Interviewer: The target is the bicarbonate transport ATP-binding protein CmpD: MDLIADHISHRFGALDVLDDVSFQVAAGEVVAIVGPSGCGKSTLLQILGGLLQPGRGAAQLRGAPPAGSLNPLTFVFQDFALLPWNTVEENVAFPLLHTALSPSERGAVIDDALRRTGLADFRAAYPKQLSGGMRQRVGIARALAVRPAILLMDEPLSALDSQTRELLMEDFVGLLADGAMGAVYVTHNLEEAVRLADRVVVLSRRPGRIREIVSIPMTRAERGAVDARGKMAALQADLWSLIRKEAIDAEREVQHA

The starting minibinder has 63 residues: MKLFGGKKITDKEYKKTLKILKKAIKKFKEYVKKSKIDRKSNKYTKMFFKQAEFSLFFNYKKR

Predicted starting complex, target first:
């Protein structure tokens, strides 16, 4: 199943946020979205996920969902979005309310999601009893429970300390390794983008336009190797150069307005 | 827009699930009033509920 951004434009009042954004996410592909602060990254992700109707253009899904998929798109949010009165298991089960699963099928789906995220021993815990990293794992498990075609992630690691971020990044690498699920990963962290993505969409300053799409010419396994450090650093520097130029141009426009 | 070939839900299932979802939203609003939830947590939980409403409507196709 492919996700298509088709000439997306959007405004909030008089403020143009996105201008004519077109790209696609192929089945199983991971696309990162980066750009200067305020360039419309999160707005674009909300439009892609159907949470916001664009002023012009469309977000479209094409093709068949994965076998056993209960919803083609799900979100992992920056700040977990867990229901504090629900247990881990109840939070993970919440998206299954609209499904026609039998009780045994529902139990199996929940068990699989908890196992894949290392939460099997915590199913009866409440969010307040968990670390920030464990709460994010509950958010991930909840998103996985419906077997999405495409996972939409809005800066999912930004609220976490550096050690926890490293561990969860490795979890994302593992989660996406078999290519069964695609992703859109919005981040300001270029290391995360280069580590995870097949392609990186660089947005311009506001209104956000496609500045460049950069392909990452390595498997995720190759990126972890010691001999890849130089190539990874070069890719990060290239992305930074594009974003820095857009940020500088944005600052000059504000000063002249 | 035709998005995927998942099972359709019935009118009865839609109404039942929508009632459960609205009850959860109301409970969250009460929780926010009683607790100091920071602005980001409140924002993202509202987005999660909006996603749940979209998913429910999407699986409840017109007949």
């Amino acid at each position: 199943m492919d996700l298509i951004a088709d000439h997306i434009s959007h405004r909030f009042g008089a403020l143009d946020v996105l201008d004519d954004v077109s790209f696609q996410v192929a089945a199983g592909e991971v696309v990162a979205i980066v750009g200067p602060s305020g360039c419309g990254k999160s707005t674009l992700l909300q439009i892609l996920g159907g949470l916001l109707q664009p002023g012009r253009g469309a977000a479209q899904l094409r093709g068949a969902p994965p076998a056993g998929s209960l919803n083609p798109l799900t979100f992992v949010f920056q700040d977990f979005a867990l229901l504090p009165w629900n247990t881990v298991e109840e939070n993970v089960a919440f998206p299954l309310l609209h499904t026609a699963l039998s009780p045994s099928e529902r139990g199996a789906v929940i068990d699989d999601a908890l196992r894949r995220t290392g939460l099997a021993d915590f199913r009866a815990a409440y969010p307040k009893q968990l670390s920030g990293g464990m709460r994010q794992r509950v958010g991930i498990a909840r998103a996985l429970a419906v077997r999405p075609a495409i996972l939409l992630m809005d800066e999912p690691l930004s609220a976490l300390d550096s050690q926890t971020r490293e561990l969860l990044m490795e979890d994302f690498v593992g989660l996406l390794a078999d290519g069964a699920m695609g992703a859109v990963y919005v981040t300001h962290n270029l290391e995360e983008a280069v580590r995870l993505a097949d392609r990186v969409v660089v947005l311009s300053r506001r209104p956000g336009r496609i500045r460049e799409i950069v392909s990452i010419p390595m498997t995720r396994a190759e990126r972890g190797a010691v001999d890849a450090r130089g190539k990874m650093a070069a890719l990060q520097a290239d992305l930074w150069s594009l974003i820095r130029k857009e940020a500088i141009d944005a600052e000059r426009e504000v000063q002249h307005a | 827009m035709k998005l995927f070939g998942g099972k359709k839900i019935t009118d009865k299932e839609y109404k039942k699930t929508l009632k459960i979802l609205k009850k959860a939203i109301k409970k969250f609003k009460e929780y926010v009033k009683k607790s100091k939830i920071d602005r980001k947590s409140n924002k993202y939980t509202k987005m999660f509920f909006k996603q749940a409403e979209f998913s429910l409507f999407f699986n409840y196709k017109k007949r």

Where do they meet?

Designer: The binder's second helix lies across a largely hydrophobic target surface that includes Leu51, Phe75, Phe77 and Phe94, with Arg142 alongside. Its first helix covers target Trp85, Phe94 and Leu97, and its opening loop reaches target Asn71 and Pro72. Structures and binding changes alike reflect a model's assessment of each variant, not measurements.

Interviewer: Does Met1→Ser in the binder cost us anything in binding?

Designer: No cost; predicted binding holds. Methionine rests against target Ala59, while serine finds no lasting partner, so that contact seems dispensable. The starting design remains the incumbent.

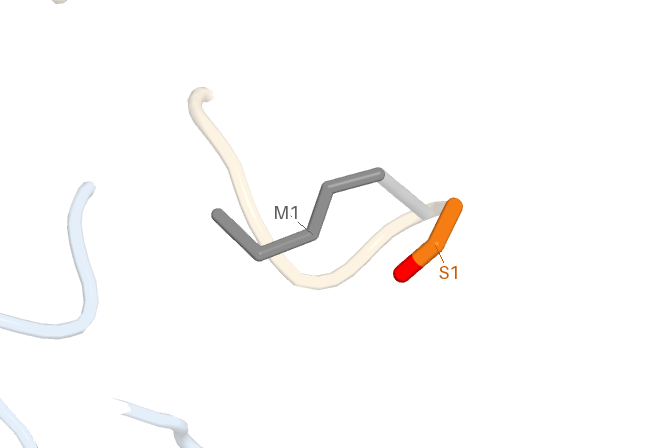
Met1→Ser, with the old binder overlaid on the new pose, the old side chain gray and the new orange; target residues, blue elsewhere, are too distant to draw. In every panel, a dashed line is a polar contact in that particular model; only those that persist from model to model count as bonds in the text.

Interviewer: True or false: Lys2→Arg, Tyr44→Asn and Ala52→Glu together would favor binding.

Designer: False; predicted binding falls sharply, and the mutant cannot be placed reliably. In the incumbent, Tyr44 lies against target Phe77, Gln78 and Asp79, while Lys2 and Ala52 graze target Leu61 and Phe94, respectively. A charge beside that last ring may be costly, but the edits aren't separated.

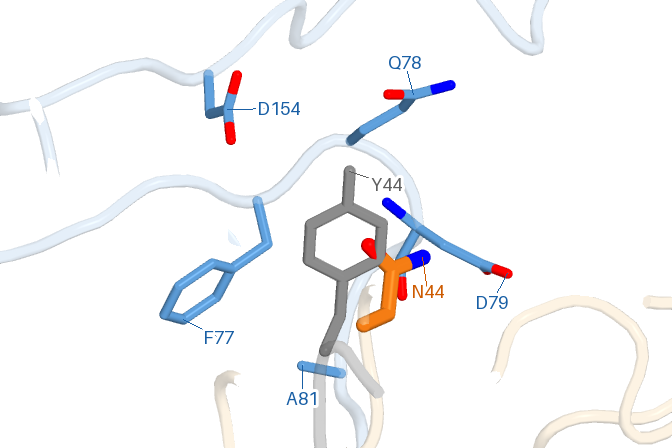
Tyr44→Asn overlaid on the earlier pose, near target Phe77, Gln78 and Asp79.

Interviewer: Do Phe4→Leu, Lys50→Ile and Leu56→Arg impair binding?

Designer: Yes, severely in the prediction, leaving no trustworthy pose. Before, Phe4 meets target Pro65, Asn71 and Pro72, Leu56 brushes target His98, and Lys50 hydrogen-bonds to the backbone of target Leu51. Isoleucine's side chain cannot make that bond, which may contribute.

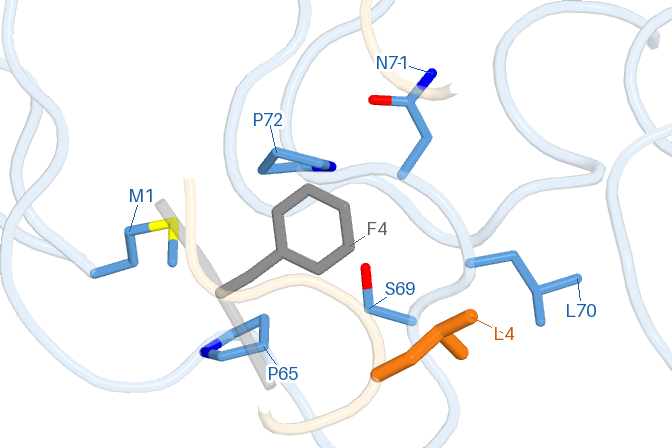
Phe4→Leu overlaid on the earlier pose, near target Pro65, Asn71 and Pro72.

Interviewer: How should Ile20→Trp with Lys27→Val rank against the incumbent?

Designer: Below it in predicted binding. These first-helix positions originally touch target Leu97 and Trp85, respectively. Tryptophan may be too bulky or valine too short, but the mutant's placement is too uncertain to tell.

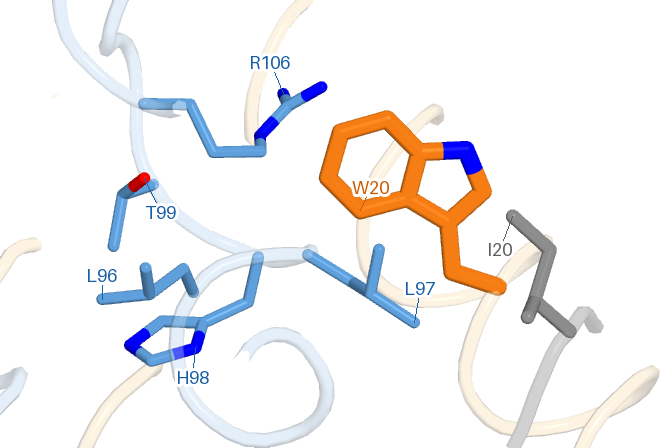
Ile20→Trp beside target Leu97 and His98.

Interviewer: Does the mutant with Tyr44→Ser, Phe48→Leu and Ala52→Val bind more tightly?

Designer: Yes, it is predicted to, and it becomes the incumbent. The binder shifts, and Val52 packs against target Phe94, Pro95 and Leu97, a greasy patch alanine hardly reached. Ser44 trades target Gln78 and Asp79 for Ala81, while Leu48 keeps target Phe77, Phe94 and Arg142 and adds Ala81. Better filling at 52 is plausible, though the edits share the credit.

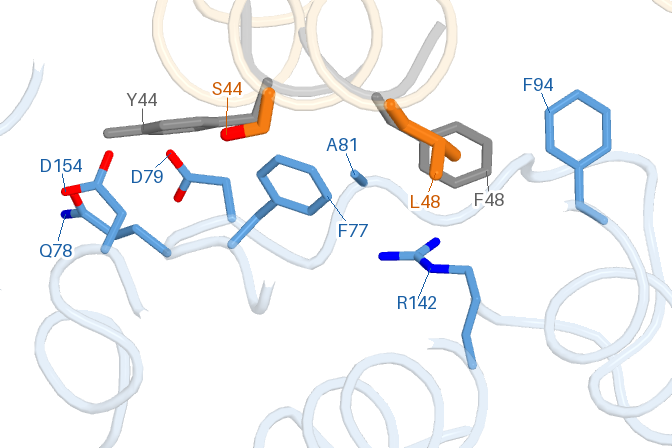
Tyr44→Ser and Phe48→Leu among target Phe77, Ala81, Phe94 and Arg142.

Interviewer: Predict the consequence of Ile9→Leu for target engagement.

Designer: Probably stronger engagement, and the edit is kept. In this loop, isoleucine only skims target His98, whereas leucine settles against His98, Thr99 and Ala100. The two are equal in size, so moving the branch outward likely fits this target loop better.

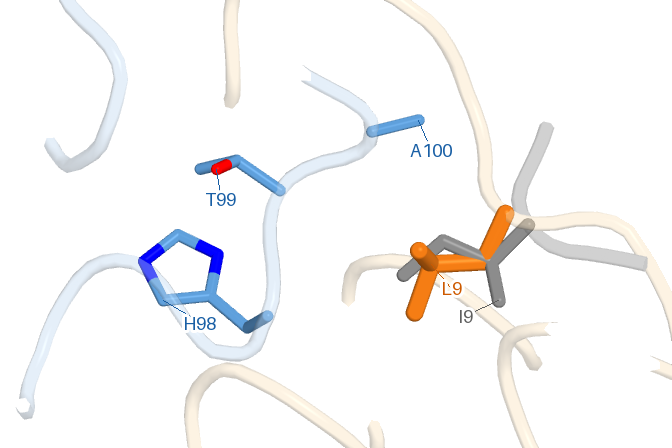
Ile9→Leu beside target His98, Thr99 and Ala100.

Interviewer: Do Phe4→Leu, Phe28→Met and Leu48→Ala cost us anything?

Designer: Yes, a great deal of predicted binding, and no dependable pose emerges. The incumbent has Phe4 on target Asn71, Pro72 and His98, Phe28 on target Trp85, and Leu48 against target Phe77 and Phe94. Alanine could leave a cavity there, and losing the binder's two rings may add to the damage.

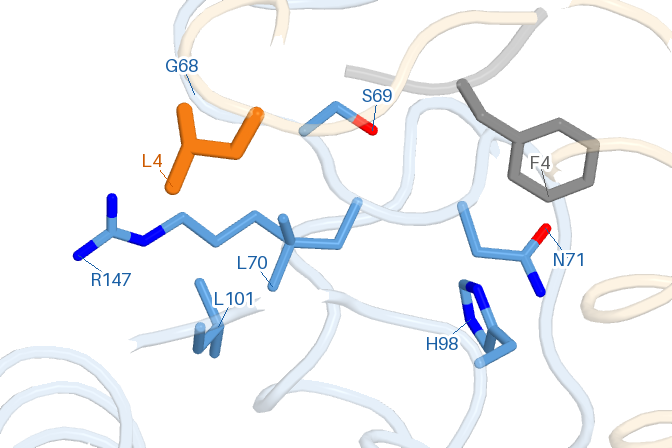
Phe4→Leu overlaid on the earlier pose, near target Asn71 and His98.

Interviewer: True or false: Thr17→Ala with Leu48→Phe would favor binding.

Designer: True, by the prediction, and both carry forward. Ala17 still touches target Leu97, though threonine's hydrogen bond to its backbone is gone. The restored Phe48 keeps leucine's partners and adds target Pro95, while binder Lys50 regains its bond to target Leu51. A ring may suit this aromatic pocket better, but neither edit is tested alone.

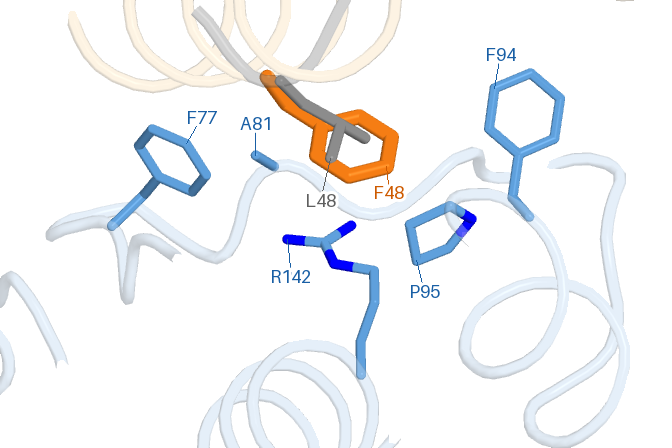
Leu48→Phe among target Phe77, Phe94, Pro95 and Arg142.

Interviewer: Do Phe48→Ala and Gln51→Glu impair binding?

Designer: Yes, modelled binding is badly impaired, with no reliable placement. Alanine removes the ring from that pocket. Binder Gln51 hydrogen-bonds to the backbone of target Phe75, and glutamate, charged and lacking glutamine's donor group, may be a poor substitute.

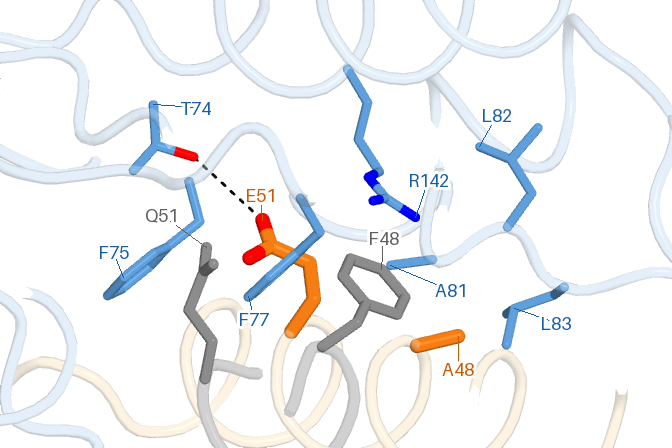
Gln51→Glu and Phe48→Ala near target Phe75, Phe77 and Arg142.

Interviewer: Where should the mutant with Ala17→Met, Gln51→Arg and Leu56→Phe rank?

Designer: Far below the incumbent in computed binding. Arg51 exchanges the bond to target Phe75 for bonds to target Gly49, Asn71 and Leu73, and the binder moves. Met17 stays on target Leu97, but binder positions 4 and 56 both lose target His98. The new bonds may come at the expense of the wider fit.

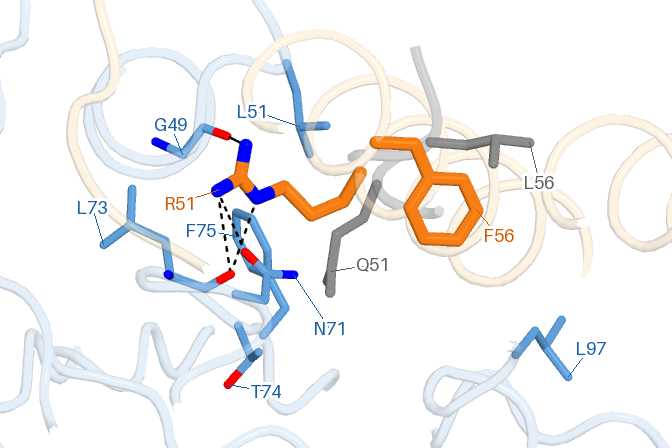
Gln51→Arg and Leu56→Phe with target Gly49, Asn71, Leu73 and Leu97.

Interviewer: With Ala24→Ser, Thr45→Ile and Lys46→Arg, is binding tighter?

Designer: Yes, it is expected to be, making this the incumbent. Ile45 keeps threonine's contact with target Ala81 and adds Leu82, a plausible hydrophobic gain. Ser24 stays on target Phe94, and position 46 has no stable partner either way. Binder Leu3 and Gly5 also pick up target Leu61 and Ser69, so the cause is uncertain.

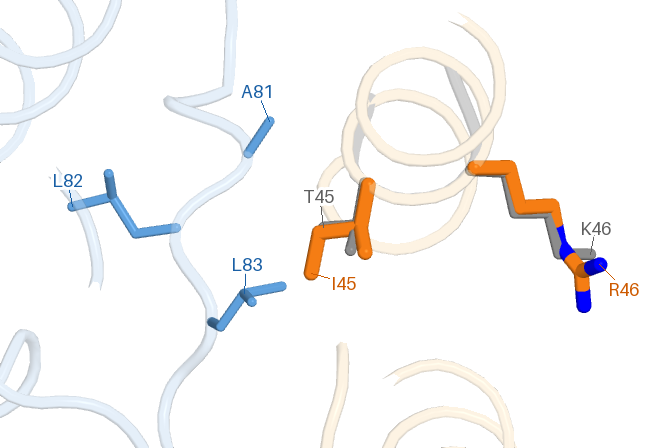
Thr45→Ile and Lys46→Arg with target Ala81, Leu82 and Leu83.

Interviewer: What would Ile20→Gly do to engagement?

Designer: Probably weaken it. Isoleucine only brushes target Phe94 and Leu97, and glycine scarcely reaches target His98, so direct contacts explain little. Glycine may loosen the first helix; the pose shifts, and binder Leu3 and Phe4 lose contacts.

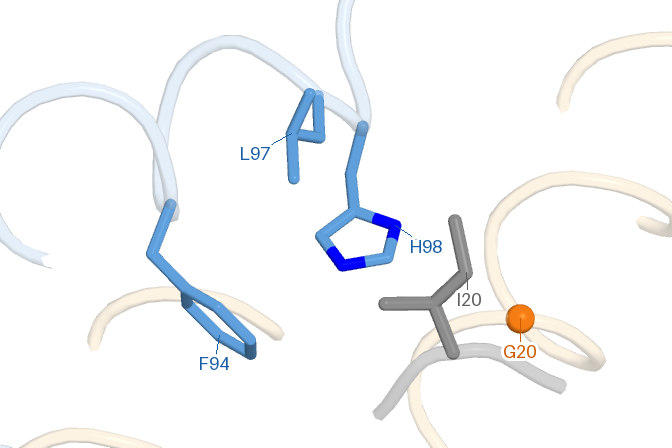
Ile20→Gly near target Phe94, Leu97 and His98.

Interviewer: Is there a cost to Phe4→Val, Phe48→Glu and Lys50→Leu?

Designer: Yes, a large predicted loss. Glu48 forms a salt bridge with target Arg142 but gives up target Phe77. Leu50 loses the bond to target Leu51, and Val4 merely grazes target Leu70. The salt bridge may not repay burying a charge and shedding those contacts.

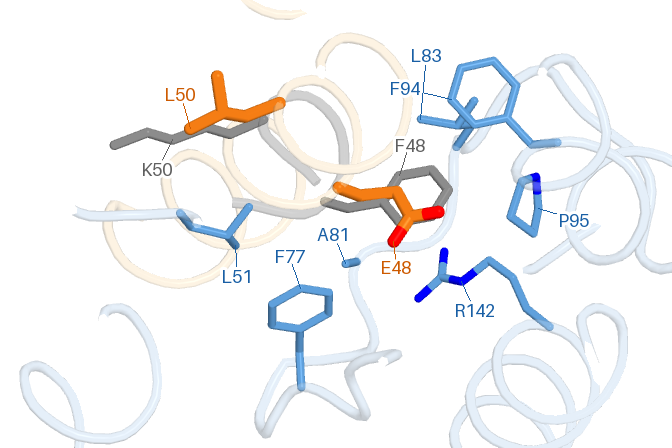
Phe48→Glu and Lys50→Leu with target Leu51, Phe77, Phe94 and Arg142.

Interviewer: True or false: Phe4→Gln with Ile20→Gly would favor binding.

Designer: False; the pair is predicted to disfavor it. Gln4 lets go of target Asn71, Pro72 and His98, and Gly20 again hardly meets the target. Glycine alone already lowers predicted binding, so glutamine need not be responsible.

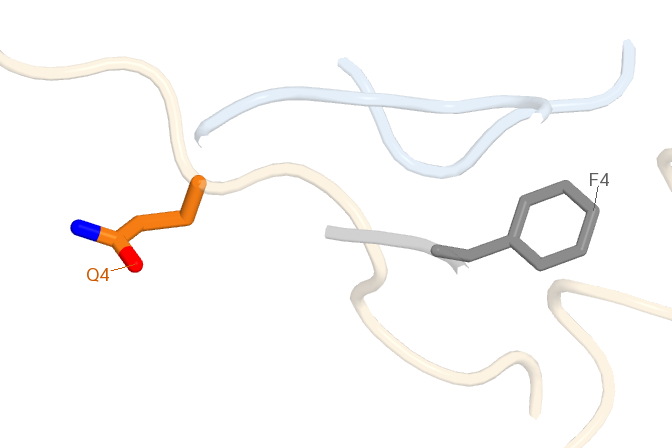
Phe4→Gln, with the old binder overlaid on the new pose and no target residue near enough to draw.

Interviewer: Do Phe4→Gln, Met47→Leu and Glu53→Leu impair binding?

Designer: No; predicted binding is left intact, and the incumbent stays. Gln4 again disengages, while Leu47 keeps methionine's contacts with target Gln46 and Phe77 and adds target Leu51. Position 53 has no regular partner before or after. Either the Phe4 ring is dispensable or the other edits compensate.

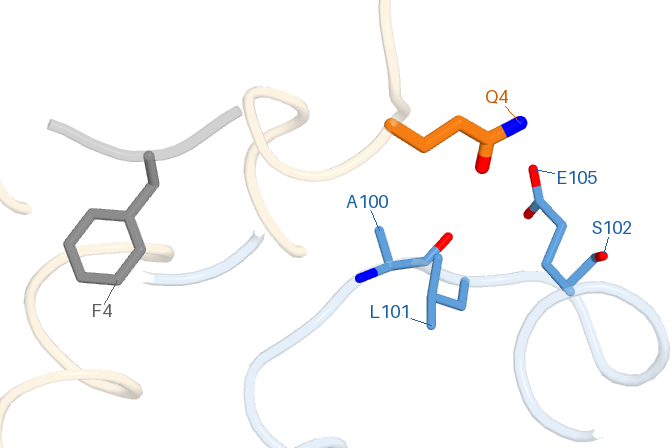
Phe4→Gln, with the old binder overlaid on the new pose, near target Ala100, Leu101 and Ser102.

Interviewer: How should the mutant with Ile20→Val, Phe28→Leu and Phe48→Gln rank?

Designer: About level with the incumbent in predicted binding, so it isn't adopted. Val20 rests on target Leu97, and Leu28 keeps target Trp85. Gln48 retains the ring's partners and hydrogen-bonds to target Arg142 and the backbone of target Ala81. A neutral amide with bonding partners can apparently occupy this pocket.

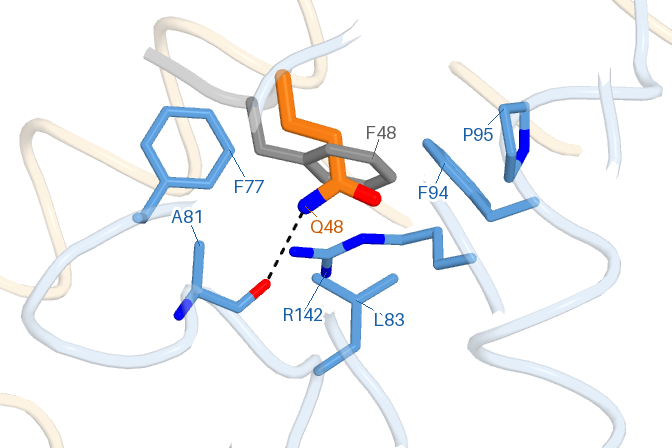
Phe48→Gln among target Phe77, Ala81, Phe94 and Arg142.

Interviewer: Which design is best overall?

Designer: The one carrying Ile9→Leu, Thr17→Ala, Ala24→Ser, Tyr44→Ser, Thr45→Ile, Lys46→Arg and Ala52→Val, with Phe48 restored. Its predicted binding is far better than the starting design's, and its interface is modelled with confidence.

Its sequence is: MKLFGGKKLTDKEYKKALKILKKSIKKFKEYVKKSKIDRKSNKSIRMFFKQVEFSLFFNYKKR

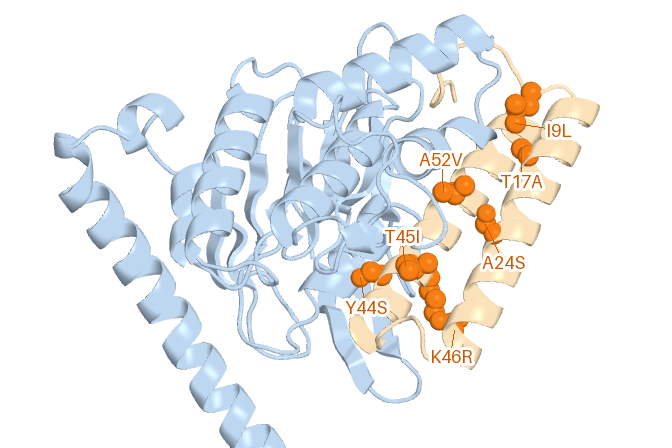
The final complex, with the target pale blue, the binder pale orange and side chains that differ from the start as orange spheres.

Interviewer: What does this target want from a binder?

Designer: The predictions favor hydrophobic coverage around target Phe77, Phe94 and Leu97, supplied by binder Leu21, Phe48, Phe49 and Val52, with Ile45 reaching target Leu82. Position 48 seems to need a sizeable neutral side chain: phenylalanine, leucine and glutamine are all accommodated, whereas alanine and glutamate appear only in heavy losses. At the edges, the favored design puts Phe28 and Tyr31 on target Trp85, and Leu9 on the target's His98 loop, the only gain traced to a single edit.

They also favor keeping binder Lys50 for its bond to the target's backbone, Gln51 against target Phe75, and Leu56 against target His98, although that evidence comes from combined edits. They argue against glycine at binder position 20 and, less directly, against negative charge at 48, 51 or 52, even where a salt bridge is available.